Strand Pairing and Side-Chain Choice in a Minibinder Against DrrA

The target is the doxorubicin resistance ATP-binding protein DrrA from Eubacteriales, the ATP-hydrolyzing part of a membrane pump that exports the drug doxorubicin. The binder is a minibinder of 72 residues with three strands and three helices. Every structure, contact and ranking below is computed by a structure prediction model; none has been measured in an assay.

Target sequence: MMKLELKNLTKSYEKGKIALDHFSAALEPGVYGLLGPNGAGKSTLMNLITQNLEPDEGEILVNGISATKMGASYRDVLGYMPQQQGLYDRFSALEFLRYFASLKGLKAKESRKRIEELLEVVNLTKARNRKLGGFSGGMKQRVLLAQALLNEPQILILDVK

Starting design: MSIMLLFAPNPVKILKKVNKAKENGKSLSKEYGIDDDALDAILAPPPKSKKGYKEAGFKISKDGFLAKYVKN

Structure prediction before any mutation:
């Protein structure tokens, strides 16, 4: 059974501000939202899951295996769309995805097949050769979603807006 | 701002199945716990109302929580 476990995640910042205090959750497959006002620990939790921040205590288990123990393999199951990910306005969607596929280490043949599949998934196949500068906000998000899916992650984090 | 998490064995396959099911008027939400409009939910601007986010809430802090998106 597939499970993402967040166990006793604890993070404090300077001056003793506690952002997370022994937070635990056991997630089955699904779509989840981090809800609440700014300062409620949402970004801290996101940064712990993406390993942009180390917890003071606790761990993350993917199917029973510690994310720390997985090392670089954890990045293989993680896809991340940060809020401030810019698009290269002069690139087409296809050029953008090929560029990020290369950065993720995908071979050229694998990349072509994967990008064609992802363009279909996000309904951008007909627009694949249009420059990103002309995309609507929704189309830009679909390109970024496709980018985050290039490595076929099991955990996809989307920081929208 | 909105932060969303999709956890799935193969998100690409699931999103393809969701798109196909929407074209044919079918639902996959029972099988995977993933909303029929999962692609739209992932791509949509954050809604002011979170009325679909109640089933599996985990408290992050006094005012914050991690909640599973469920179909109305």
């Amino acid at each position: 059974m597939m499970k993402l476990e967040l166990k006793n995640l604890t993070k404090s910042y300077e001056k003793g501000k506690i952002a997370l205090d022994h937070f635990s959750a056991a997630l089955e497959p699904g779509v989840y939202g981090l809800l609440g006002p700014n300062g409620a620990g949402k970004s801290t939790l996101m940064n712990l899951i993406t390993q942009n921040l180390e917890p003071d205590e606790g761990e993350i288990l993917v199917n029973g295996i510690s994310a720390t123990k997985m090392g670089a393999s954890y990045r293989d199951v993680l896809g991340y769309m940060p809020q401030q990910q810019g698009l290269y306005d002069r690139f087409s969607a296809l050029e953008f995805l090929r560029y990020f596929a290369s950065l993720k280490g995908l071979k050229a043949k694998e990349s072509r097949k994967r990008i064609e599949e992802l363009l279909e998934v996000v309904n951008l196949t007909k627009a694949r050769n249009r420059k990103l500068g002309g995309f609507s906000g929704g189309m830009k998000q679909r390109v970024l979603l496709a980018q985050a899916l290039l490595n076929e992650p099991q955990i996809l984090i989307l920081d929208v807006k | 701002m909105s932060i969303m998490l999709l956890f799935a064995p193969n998100p690409v396959k699931i999103l393809k199945k969701v798109n196909k099911a929407k074209e044919n008027g079918k639902s996959l939400s029972k099988e995977y716990g993933i909303d029929d409009d999962a692609l739209d939910a992932i791509l949509a601007p954050p809604p002011k109302s979170k009325k679909g986010y109640k089933e599996a809430g985990f408290k992050i802090s006094k005012d914050g929580f991690l909640a599973k998106y469920v179909k109305n």

The starting design sits on the target mainly by extending its strands. Binder strand 1, from Ser2 to Phe7, lies between two target strands. Its backbone pairs on one side with target residues Val160, Leu158 and Leu156, and on the other with Leu34, Tyr32 and Gly30. Binder strand 3 pairs with the opposite edge of that second target strand, through Phe65, Ala67 and Tyr69 to the target's Leu35, Gly33 and Val31. Side chains fill in around this framework. Binder Phe7 covers a greasy patch that includes the target's Met2, Leu4, Leu27 and Pro29, and binder Leu66 packs on Phe23, Leu27, Tyr32 and Leu34. Helix 1 of the binder lies against a target helix, where Val12 and Leu15 make nonpolar contacts and Lys16 forms a salt bridge with the target's Glu117. In each trial below, edits are made to the best design so far, called the parent, and the result is ranked against it by predicted binding.

Trial 1 makes the edit A8I/D63F. In the parent, binder Ala8 follows strand 1 and pairs through its backbone with the target's Gln154, while binder Asp63, in the loop before strand 3, packs on the target's Pro37. The variant ranks worse, so the parent stays. Ile8 keeps the backbone bond and Phe63 still packs on Pro37, so neither new side chain adds a partner. Elsewhere, binder Leu5 loses its packing on the target's Leu27 and Tyr32. The contacts don't say which edit is responsible.

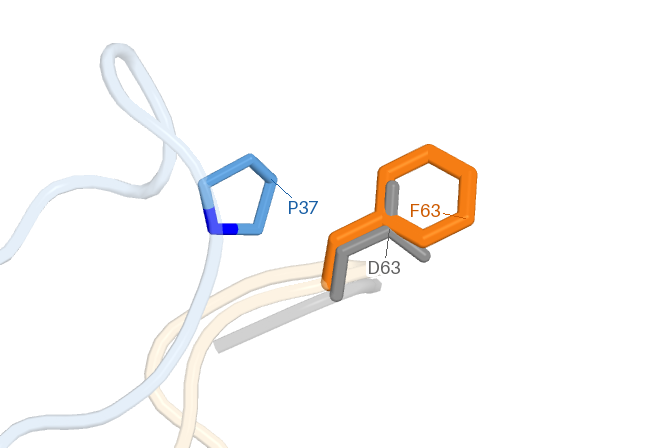
Close-up of D63F beside the target's Pro37, with the old side chain in gray, the new one in orange and the target's residues in blue. Dashes in these pictures mark polar contacts in a single prediction; a bond that most other predictions lack is treated as absent in the text.

Trial 2 makes the single edit F7H. Binder Phe7, at the end of strand 1, packs on the target's Met2, Lys3, Leu4, Leu27, Glu28, Pro29 and Ile155, and its backbone pairs with Gly30. With histidine there, the design ranks worse and is set aside. His7 keeps the pairing with Gly30 and the packing on Met2 and Pro29, and its side chain gains a hydrogen bond to the backbone of Met2, but the other packing contacts are gone. A likely reason is that a smaller, more polar ring covers this mostly nonpolar patch less well.

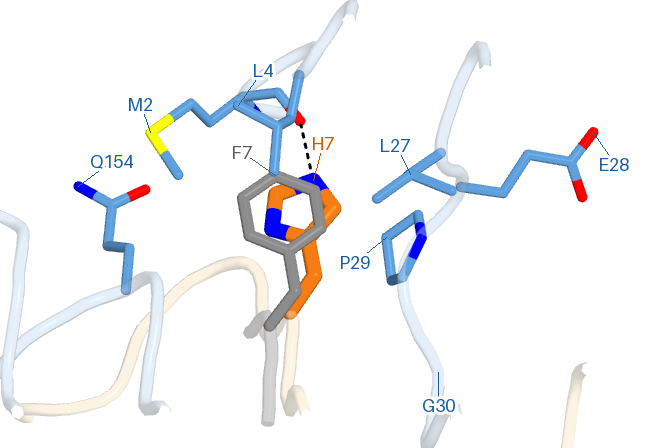
Close-up of F7H, with target residues including Met2, Leu4, Leu27 and Pro29.

Trial 3 makes the edit F65G, at the start of binder strand 3. Phe65 pairs through its backbone with the target's Leu35, and its large side chain has no packing partner on the target. This trial ranks better, and F65G is carried forward into a new parent. Gly65 keeps the bond to Leu35 and adds one to Gly36. Nearby, binder Phe58 moves from the target's Phe23, Ala25 and Leu27 to Val31, while binder Met4 and Leu5 gain contacts with Gly33 and Leu34. It seems that this position works through its backbone, so losing the bulky ring costs little.

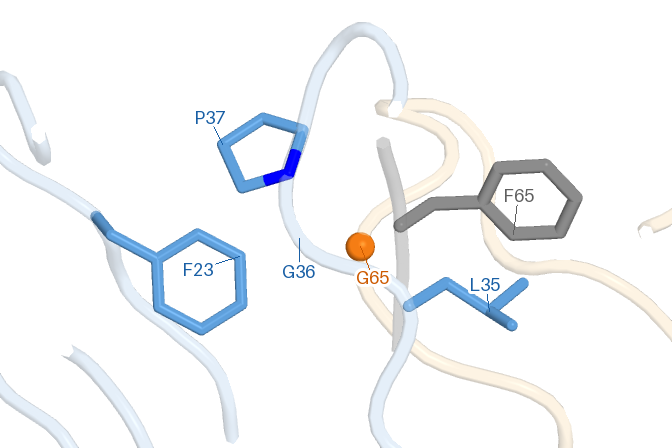
Close-up of F65G, with the target's Phe23, Leu35, Gly36 and Pro37.

Trial 4 makes the edit M1D at the start of the binder chain, where the backbone of Met1 hydrogen-bonds to the target's Lys42. Asp1 ranks worse, and the parent is kept. The bond to Lys42 is no longer seen; Asp1 only comes near Lys42, Gln83, Val160 and Lys161. Binder Leu5 also loses its packing on the target's Leu34 and Ile155. An acid should suit a site with two lysines, but no salt bridge forms in the model, which may be why the charge brings no gain.

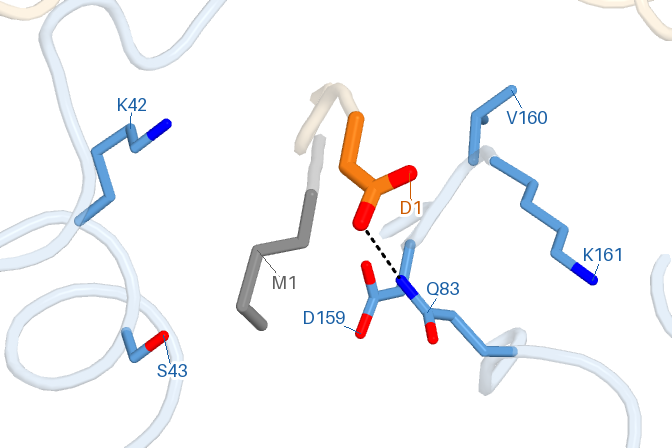
Close-up of M1D, with target residues including Lys42, Gln83 and Lys161.

Trial 5 combines L5I/V12L/A44M/K48R. Binder Leu5, in the middle of strand 1, packs on the target's Leu27, Tyr32, Leu34, Ile155 and Ile157 and pairs with Tyr32. Val12, on helix 1, packs on Glu117, Leu118 and Leu149. Ala44 and Lys48 are only loosely near Gln141 and Lys161. The combination ranks worse and is dropped. Ile5 keeps its backbone pairing but packs only on Ile157, Leu12 trades Glu117 for Val121, and Met44 and Arg48 find no steady partner. The largest loss is at position 5, where the branched side chain may fill the pocket less well, though the trial can't separate the four edits.

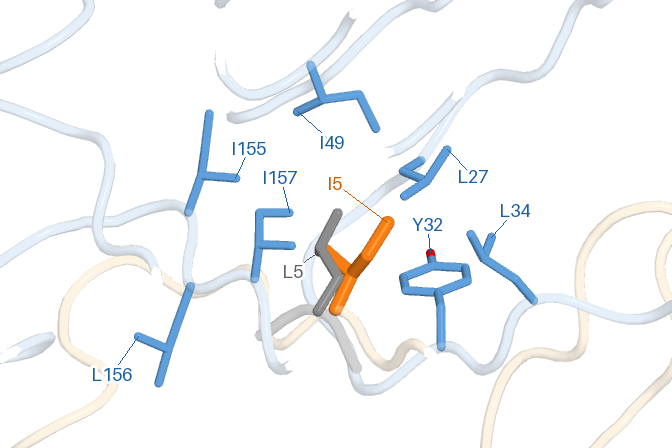
Close-up of L5I, with target residues including Leu27, Tyr32, Leu34 and Ile157.

Trial 6 makes the edit L66I. In the current parent, binder Leu66, on strand 3, packs on the target's Leu27 and Leu34. Swapping it for its isomer ranks far worse, so leucine stays. Ile66 does pack on the target, against Phe23, Tyr32, Leu34 and Leu45, but around it Met4 loses Gly33, Leu5 loses Leu34 and Phe58 loses Val31. The contact list doesn't account for so large a drop.

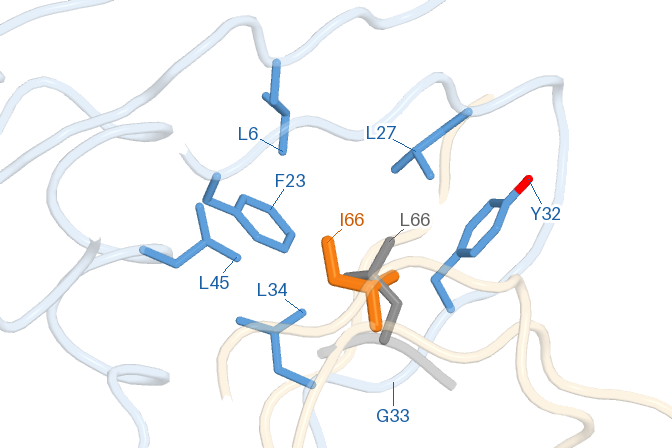
Close-up of L66I, with target residues including Phe23, Leu27, Tyr32 and Leu34.

Trial 7 pairs two edits on strand 1, M1D/M4L. The backbone of Met1 bonds to the target's Lys42; Met4 packs on Tyr32 and Gly33 and pairs with Leu158. The double edit ranks worse than the parent, which is retained. Asp1 again lacks its bond to Lys42, and Leu4 keeps the pairing with Leu158 but not the packing on Tyr32 and Gly33. Leucine is nonpolar like methionine but shorter, which may explain the lost reach.

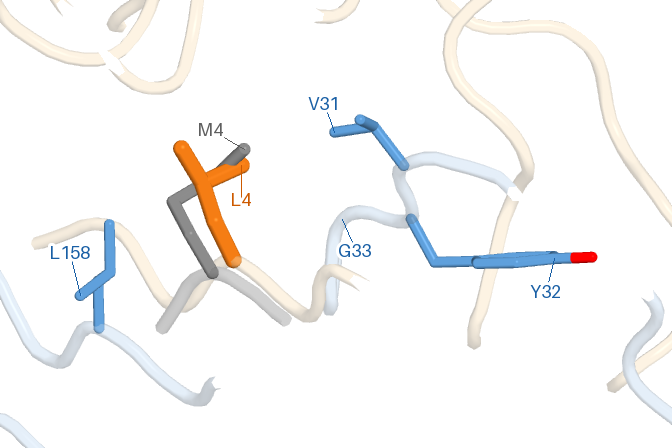
Close-up of M4L, with the target's Val31, Tyr32, Gly33 and Leu158.

Trial 8 makes the edit M1F/A38M/K68Y/Y69V. Besides Met1 and its bond to Lys42, it changes Ala38, on helix 2 close to the target's Val31, and two residues of strand 3. Lys68 forms a salt bridge with the target's Glu28 and packs on Tyr32, and Tyr69 both pairs with and packs on Val31. Ranked against the parent, the variant is far worse and goes no further. The model can't place it reliably on the target, so there are no new contacts to read. K68Y removes the positive charge facing Glu28, which may contribute, but the four edits can't be told apart.

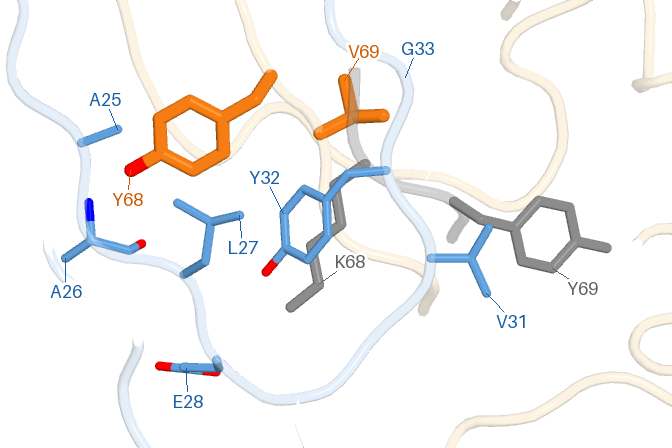
Close-up of K68Y and Y69V, with the variant laid onto the earlier design's pose and target residues including Glu28, Val31 and Tyr32.

Trial 9 makes the edit I34L/P45S/K48E/F58V. Binder Ile34 packs on the target's Gly30, and Phe58, on strand 2, packs on Val31 and Tyr32. Pro45 has no steady contact, and Lys48 is only near Lys161. The outcome is far worse, and the parent stands. Leu34 now packs on Val31, and Val58 on Phe23 and Ser24, while Ser45 and Glu48 touch nothing steadily. Valine is smaller than phenylalanine and has no aromatic ring, so weaker cover at position 58 is a plausible part of the loss, but only a part that this trial can't isolate.

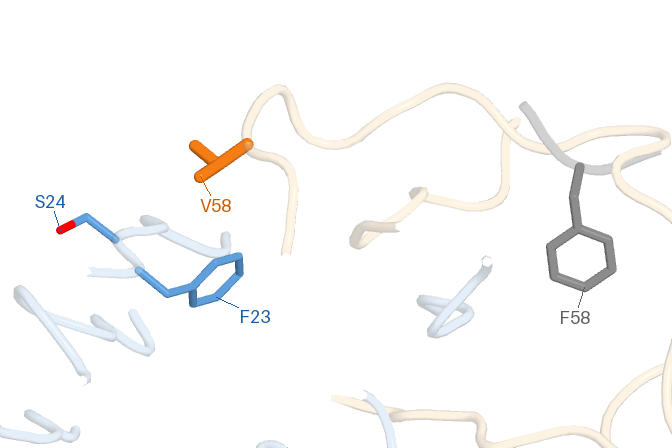
Close-up of F58V, with the old binder laid onto the new pose and the target's Phe23 and Ser24.

Trial 10 makes the edit I60V/Y69F. Ile60, on binder strand 2, packs on the target's Leu35; Tyr69, on strand 3, pairs with Val31 and packs on it. Together these two small changes rank far worse, and neither is kept. The prediction gives no dependable placement, so the contacts can't explain the result. Y69F removes only a hydroxyl and I60V only a little bulk, and the trial doesn't show which matters.

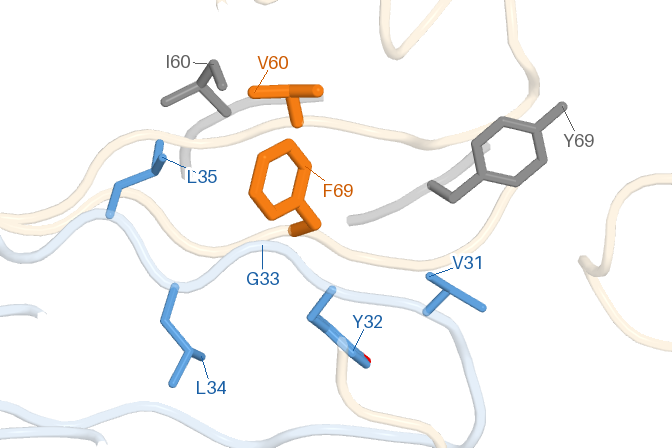
Close-up of Y69F and I60V, with the variant laid onto the earlier design's pose and target residues including Val31, Gly33 and Leu35.

Trial 11 makes the edit L5I/L6F/F7Y/P46Y. Three of these sit on strand 1: Leu5 in its nonpolar pocket, Leu6 pairing with and packing on the target's Leu156, and Phe7 on its broad patch. Pro46, in a loop, packs on Val160. This trial also ranks far worse, leaving the parent unchanged. Tyr7 keeps all of the packing of Phe7 and its side chain adds hydrogen bonds to the backbone of Lys3 and Leu4; Phe6 gains Val31. Against that, Ile5 packs only on Ile157, Tyr46 loses Val160, and Met1 loses its bond to Lys42. The narrower contact at position 5 may matter, but the edits came together.

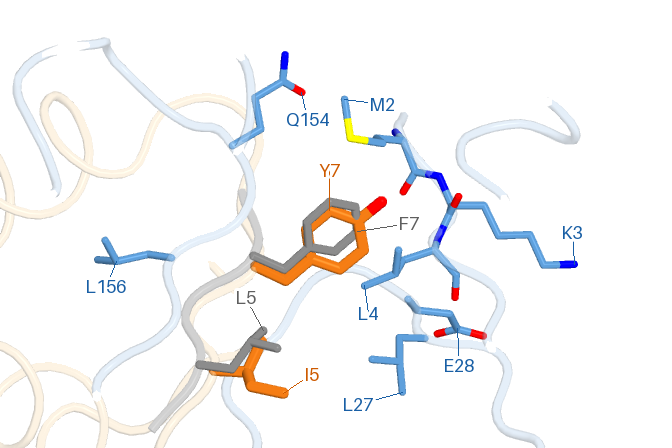
Close-up of F7Y and L5I, with target residues including Met2, Leu4, Leu27 and Glu28.

Trial 12 makes the edit M4Q/L6R/V12E/L66K, placing polar or charged side chains where the parent has nonpolar ones. Met4 packs on the target's Tyr32 and Gly33, Leu6 on Leu156, Val12 on Glu117, Leu118 and Leu149, and Leu66 on Leu27 and Leu34. The variant falls far below the parent in rank and is discarded. No trustworthy pose results. The likely reason is that polar and charged groups are poorly suited to nonpolar surroundings, and Glu12 would also put a negative charge near the target's Glu117.

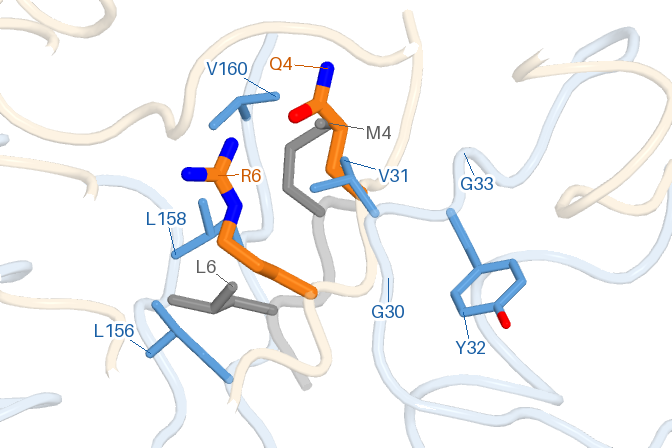
Close-up of M4Q and L6R, with target residues including Tyr32, Gly33, Leu156 and Leu158.

Trial 13 returns to binder position 66 with L66M, replacing the leucine that packs on the target's Leu27 and Leu34. Methionine ranks worse, and leucine remains. Met66 keeps both contacts and adds Tyr32, yet binder Leu5 loses Leu34, Tyr53 loses Leu35, and Phe58 moves from Val31 back to Phe23, Ala25 and Leu27. Perhaps the longer side chain disturbs its neighbors, since its own contacts don't explain the drop.

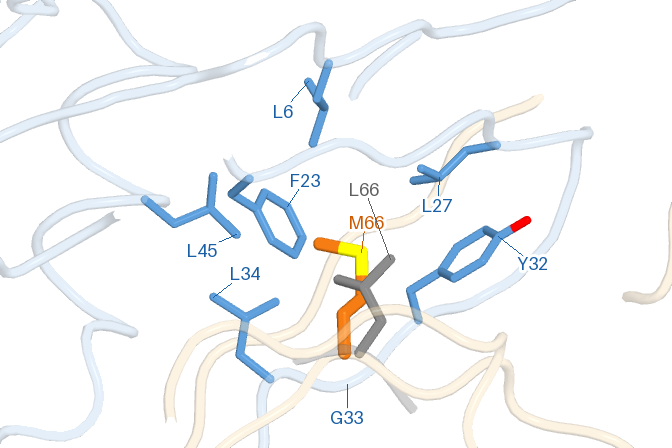
Close-up of L66M, with target residues including Phe23, Leu27, Tyr32 and Leu34.

Trial 14 makes the edit K16E/N19Q/P45I/G65M. On helix 1, Lys16 forms a salt bridge with the target's Glu117 and packs on it and Val121, and the side chain of Asn19 bonds to the backbone of Val121. Pro45 has no steady contact, and Gly65 pairs with Leu35 and Gly36. The result ranks far worse, so all four residues revert. Glu16 and Gln19 are left only loosely near Val121, and Met65 keeps Leu35 but not Gly36. Reversing the charge opposite Glu117 replaces attraction with repulsion, a probable contributor among several changes.

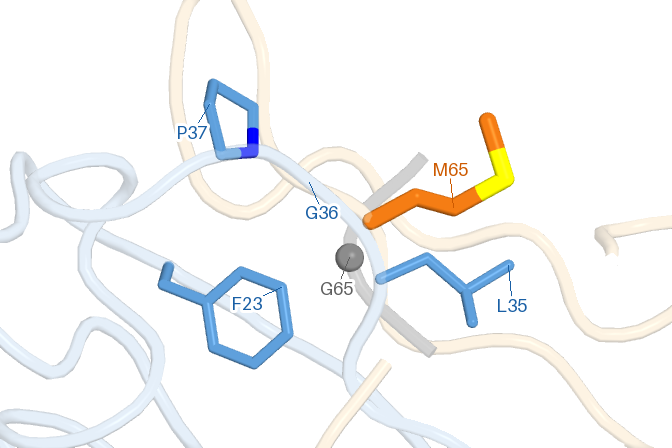
Close-up of G65M, with the target's Phe23, Leu35, Gly36 and Pro37.

Trial 15 makes the edit M1D/M4L/P11I/A38M. The first two are those of trial 7. Pro11, at the start of helix 1, packs on the target's Pro153 and Gln154, and Ala38 is only loosely near Val31. This combination ranks better, and all four edits join the parent. Asp1 now keeps the backbone bond to Lys42 and also hydrogen-bonds to Gln83. Leu4 pairs with and packs on Leu158, Ile11 packs on Gln154 and Leu156, and Met38 packs on Val31. Since M1D/M4L alone ranked worse on the same parent, P11I and A38M appear to make the difference as a pair, plausibly by adding nonpolar contact; their separate shares are unknown.

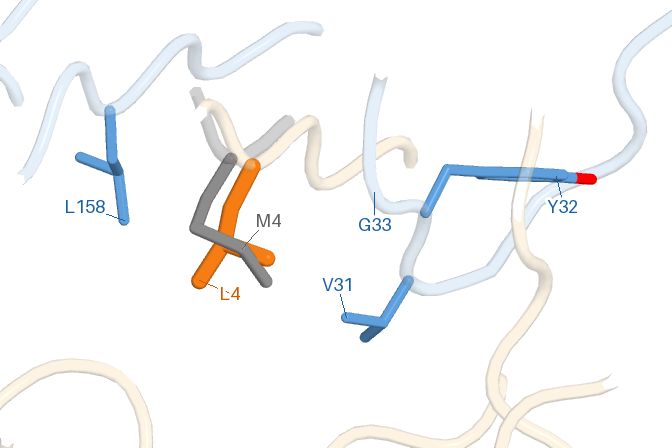
Close-up of M4L, with the target's Val31, Tyr32, Gly33 and Leu158.

Trial 16 makes the edit P45A/G64T. Binder Pro45, in a loop, has no steady contact, and Gly64, just before strand 3, only comes near the target's Leu35, Gly36 and Pro37. The pair ranks better, and both edits are carried forward. Ala45 still touches nothing, while Thr64 packs on Phe23 and Ala25. Binder Leu66 also gains Phe23, and Leu43 gains Val160, though Leu5 loses Leu34. Thr64 has a side chain to offer where glycine has none, which may help, but P45A can't be ruled out as a contributor.

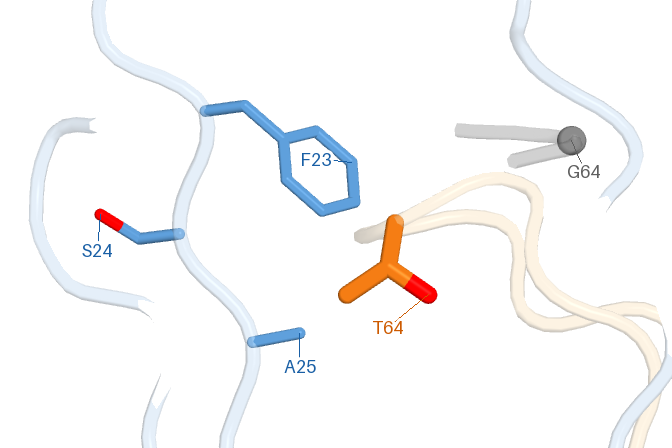
Close-up of G64T, with the old binder laid onto the new pose and the target's Phe23, Ser24 and Ala25.

Trial 17 makes the edit I11M/L15M/A67V/K68R. On helix 1, Ile11 packs on the target's Leu156 and Leu15 on Val121. On strand 3, Ala67 pairs with and packs on Gly33, and Lys68 holds its salt bridge with Glu28 while packing on Tyr32. The variant ranks far worse, and the parent is unchanged. Met11 and Met15 actually gain partners, including Leu149, and Val67 keeps its pairing. Arg68 bonds to and packs on Tyr32, but its salt bridge with Glu28 is missing. That loss may count, although with four edits the cause stays open.

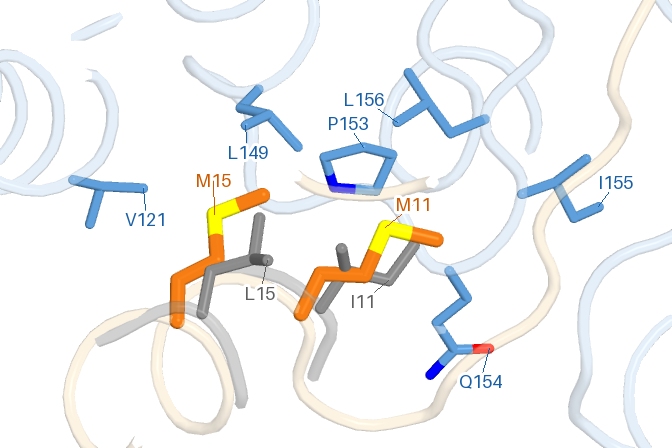
Close-up of I11M and L15M, with target residues including Val121, Leu149, Gln154 and Leu156.

Trial 18 makes the edit L66I again, now on the newer parent, where binder Leu66 packs on the target's Phe23 and Leu34. This time the variant ranks level with the parent, which is kept. Ile66 holds both contacts and adds Leu27 and Tyr32. The same swap ranked far worse in trial 6, so its effect depends on the surrounding design; the contacts don't show why.

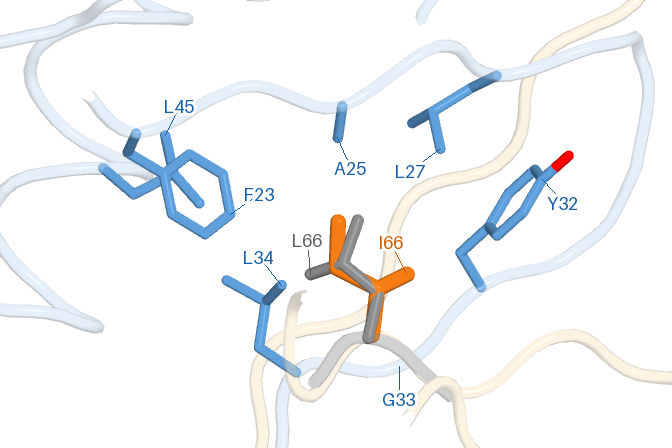
Close-up of L66I, with target residues including Phe23, Leu27, Tyr32 and Leu34.

Trial 19 makes the edit A44N/E55K, on helices 2 and 3 of the binder. Neither Ala44 nor Glu55 has a steady contact with the target. The ranking hardly moves, and the parent is retained. Asn44 and Lys55 also touch nothing, which fits the small effect of changing residues away from the interface.

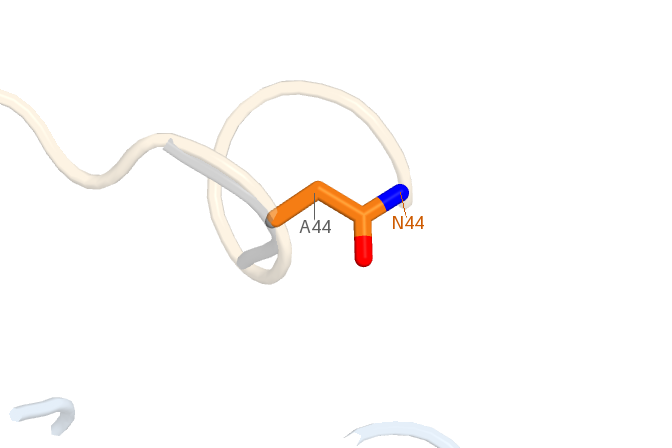
Close-up of A44N, where no target residue is close enough to be drawn.

The best design overall is therefore the one from trial 16. It carries M1D, M4L, P11I, A38M, P45A, G64T and F65G, ranks far better than the starting design, and has a confidently predicted interface.

Final design: DSILLLFAPNIVKILKKVNKAKENGKSLSKEYGIDDDMLDAILAAPPKSKKGYKEAGFKISKDTGLAKYVKN

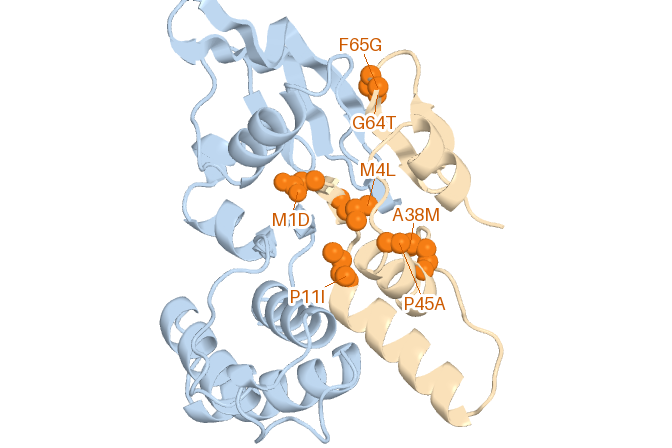
The whole final complex, with the target in pale blue, the binder in pale orange and the side chains that differ from the start as orange spheres.

What does this target want from a binder? The predictions favor a strand that pairs with both target strands, as binder residues 2 to 8 do, and a second strand that pairs with the target's Val31, Gly33 and Leu35. Along the first strand, positions 4 to 7 favor nonpolar side chains. Leucine is the safer choice at 5, since both trials with isoleucine there lost packing and ranked lower, though always with other edits. Position 7 favors phenylalanine: histidine alone ranked worse, and tyrosine was tried only in a group that failed to improve.

On strand 3, position 65 favors glycine over phenylalanine, and methionine was tried there only in a losing group. Position 66 favors leucine; methionine ranked worse, and isoleucine ranged from far worse to equal depending on the parent. Position 68 faces the target's Glu28, so a lysine makes sense, and Tyr69 is best left alone, though both were changed only alongside other edits. Next to this strand, threonine at 64 is a reasonable choice, with its credit shared with P45A.

On the helices, the predictions favor a positive charge at 16 opposite the target's Glu117, nonpolar residues at 12 and 15, and isoleucine at 11 together with methionine at 38. Asp1 is favored only in that company, since it ranked worse without it. What to avoid is polar or charged side chains in the nonpolar core, negative charge facing Glu117, and the assumption that more contacts mean a better design: several variants gained contacts and still ranked lower.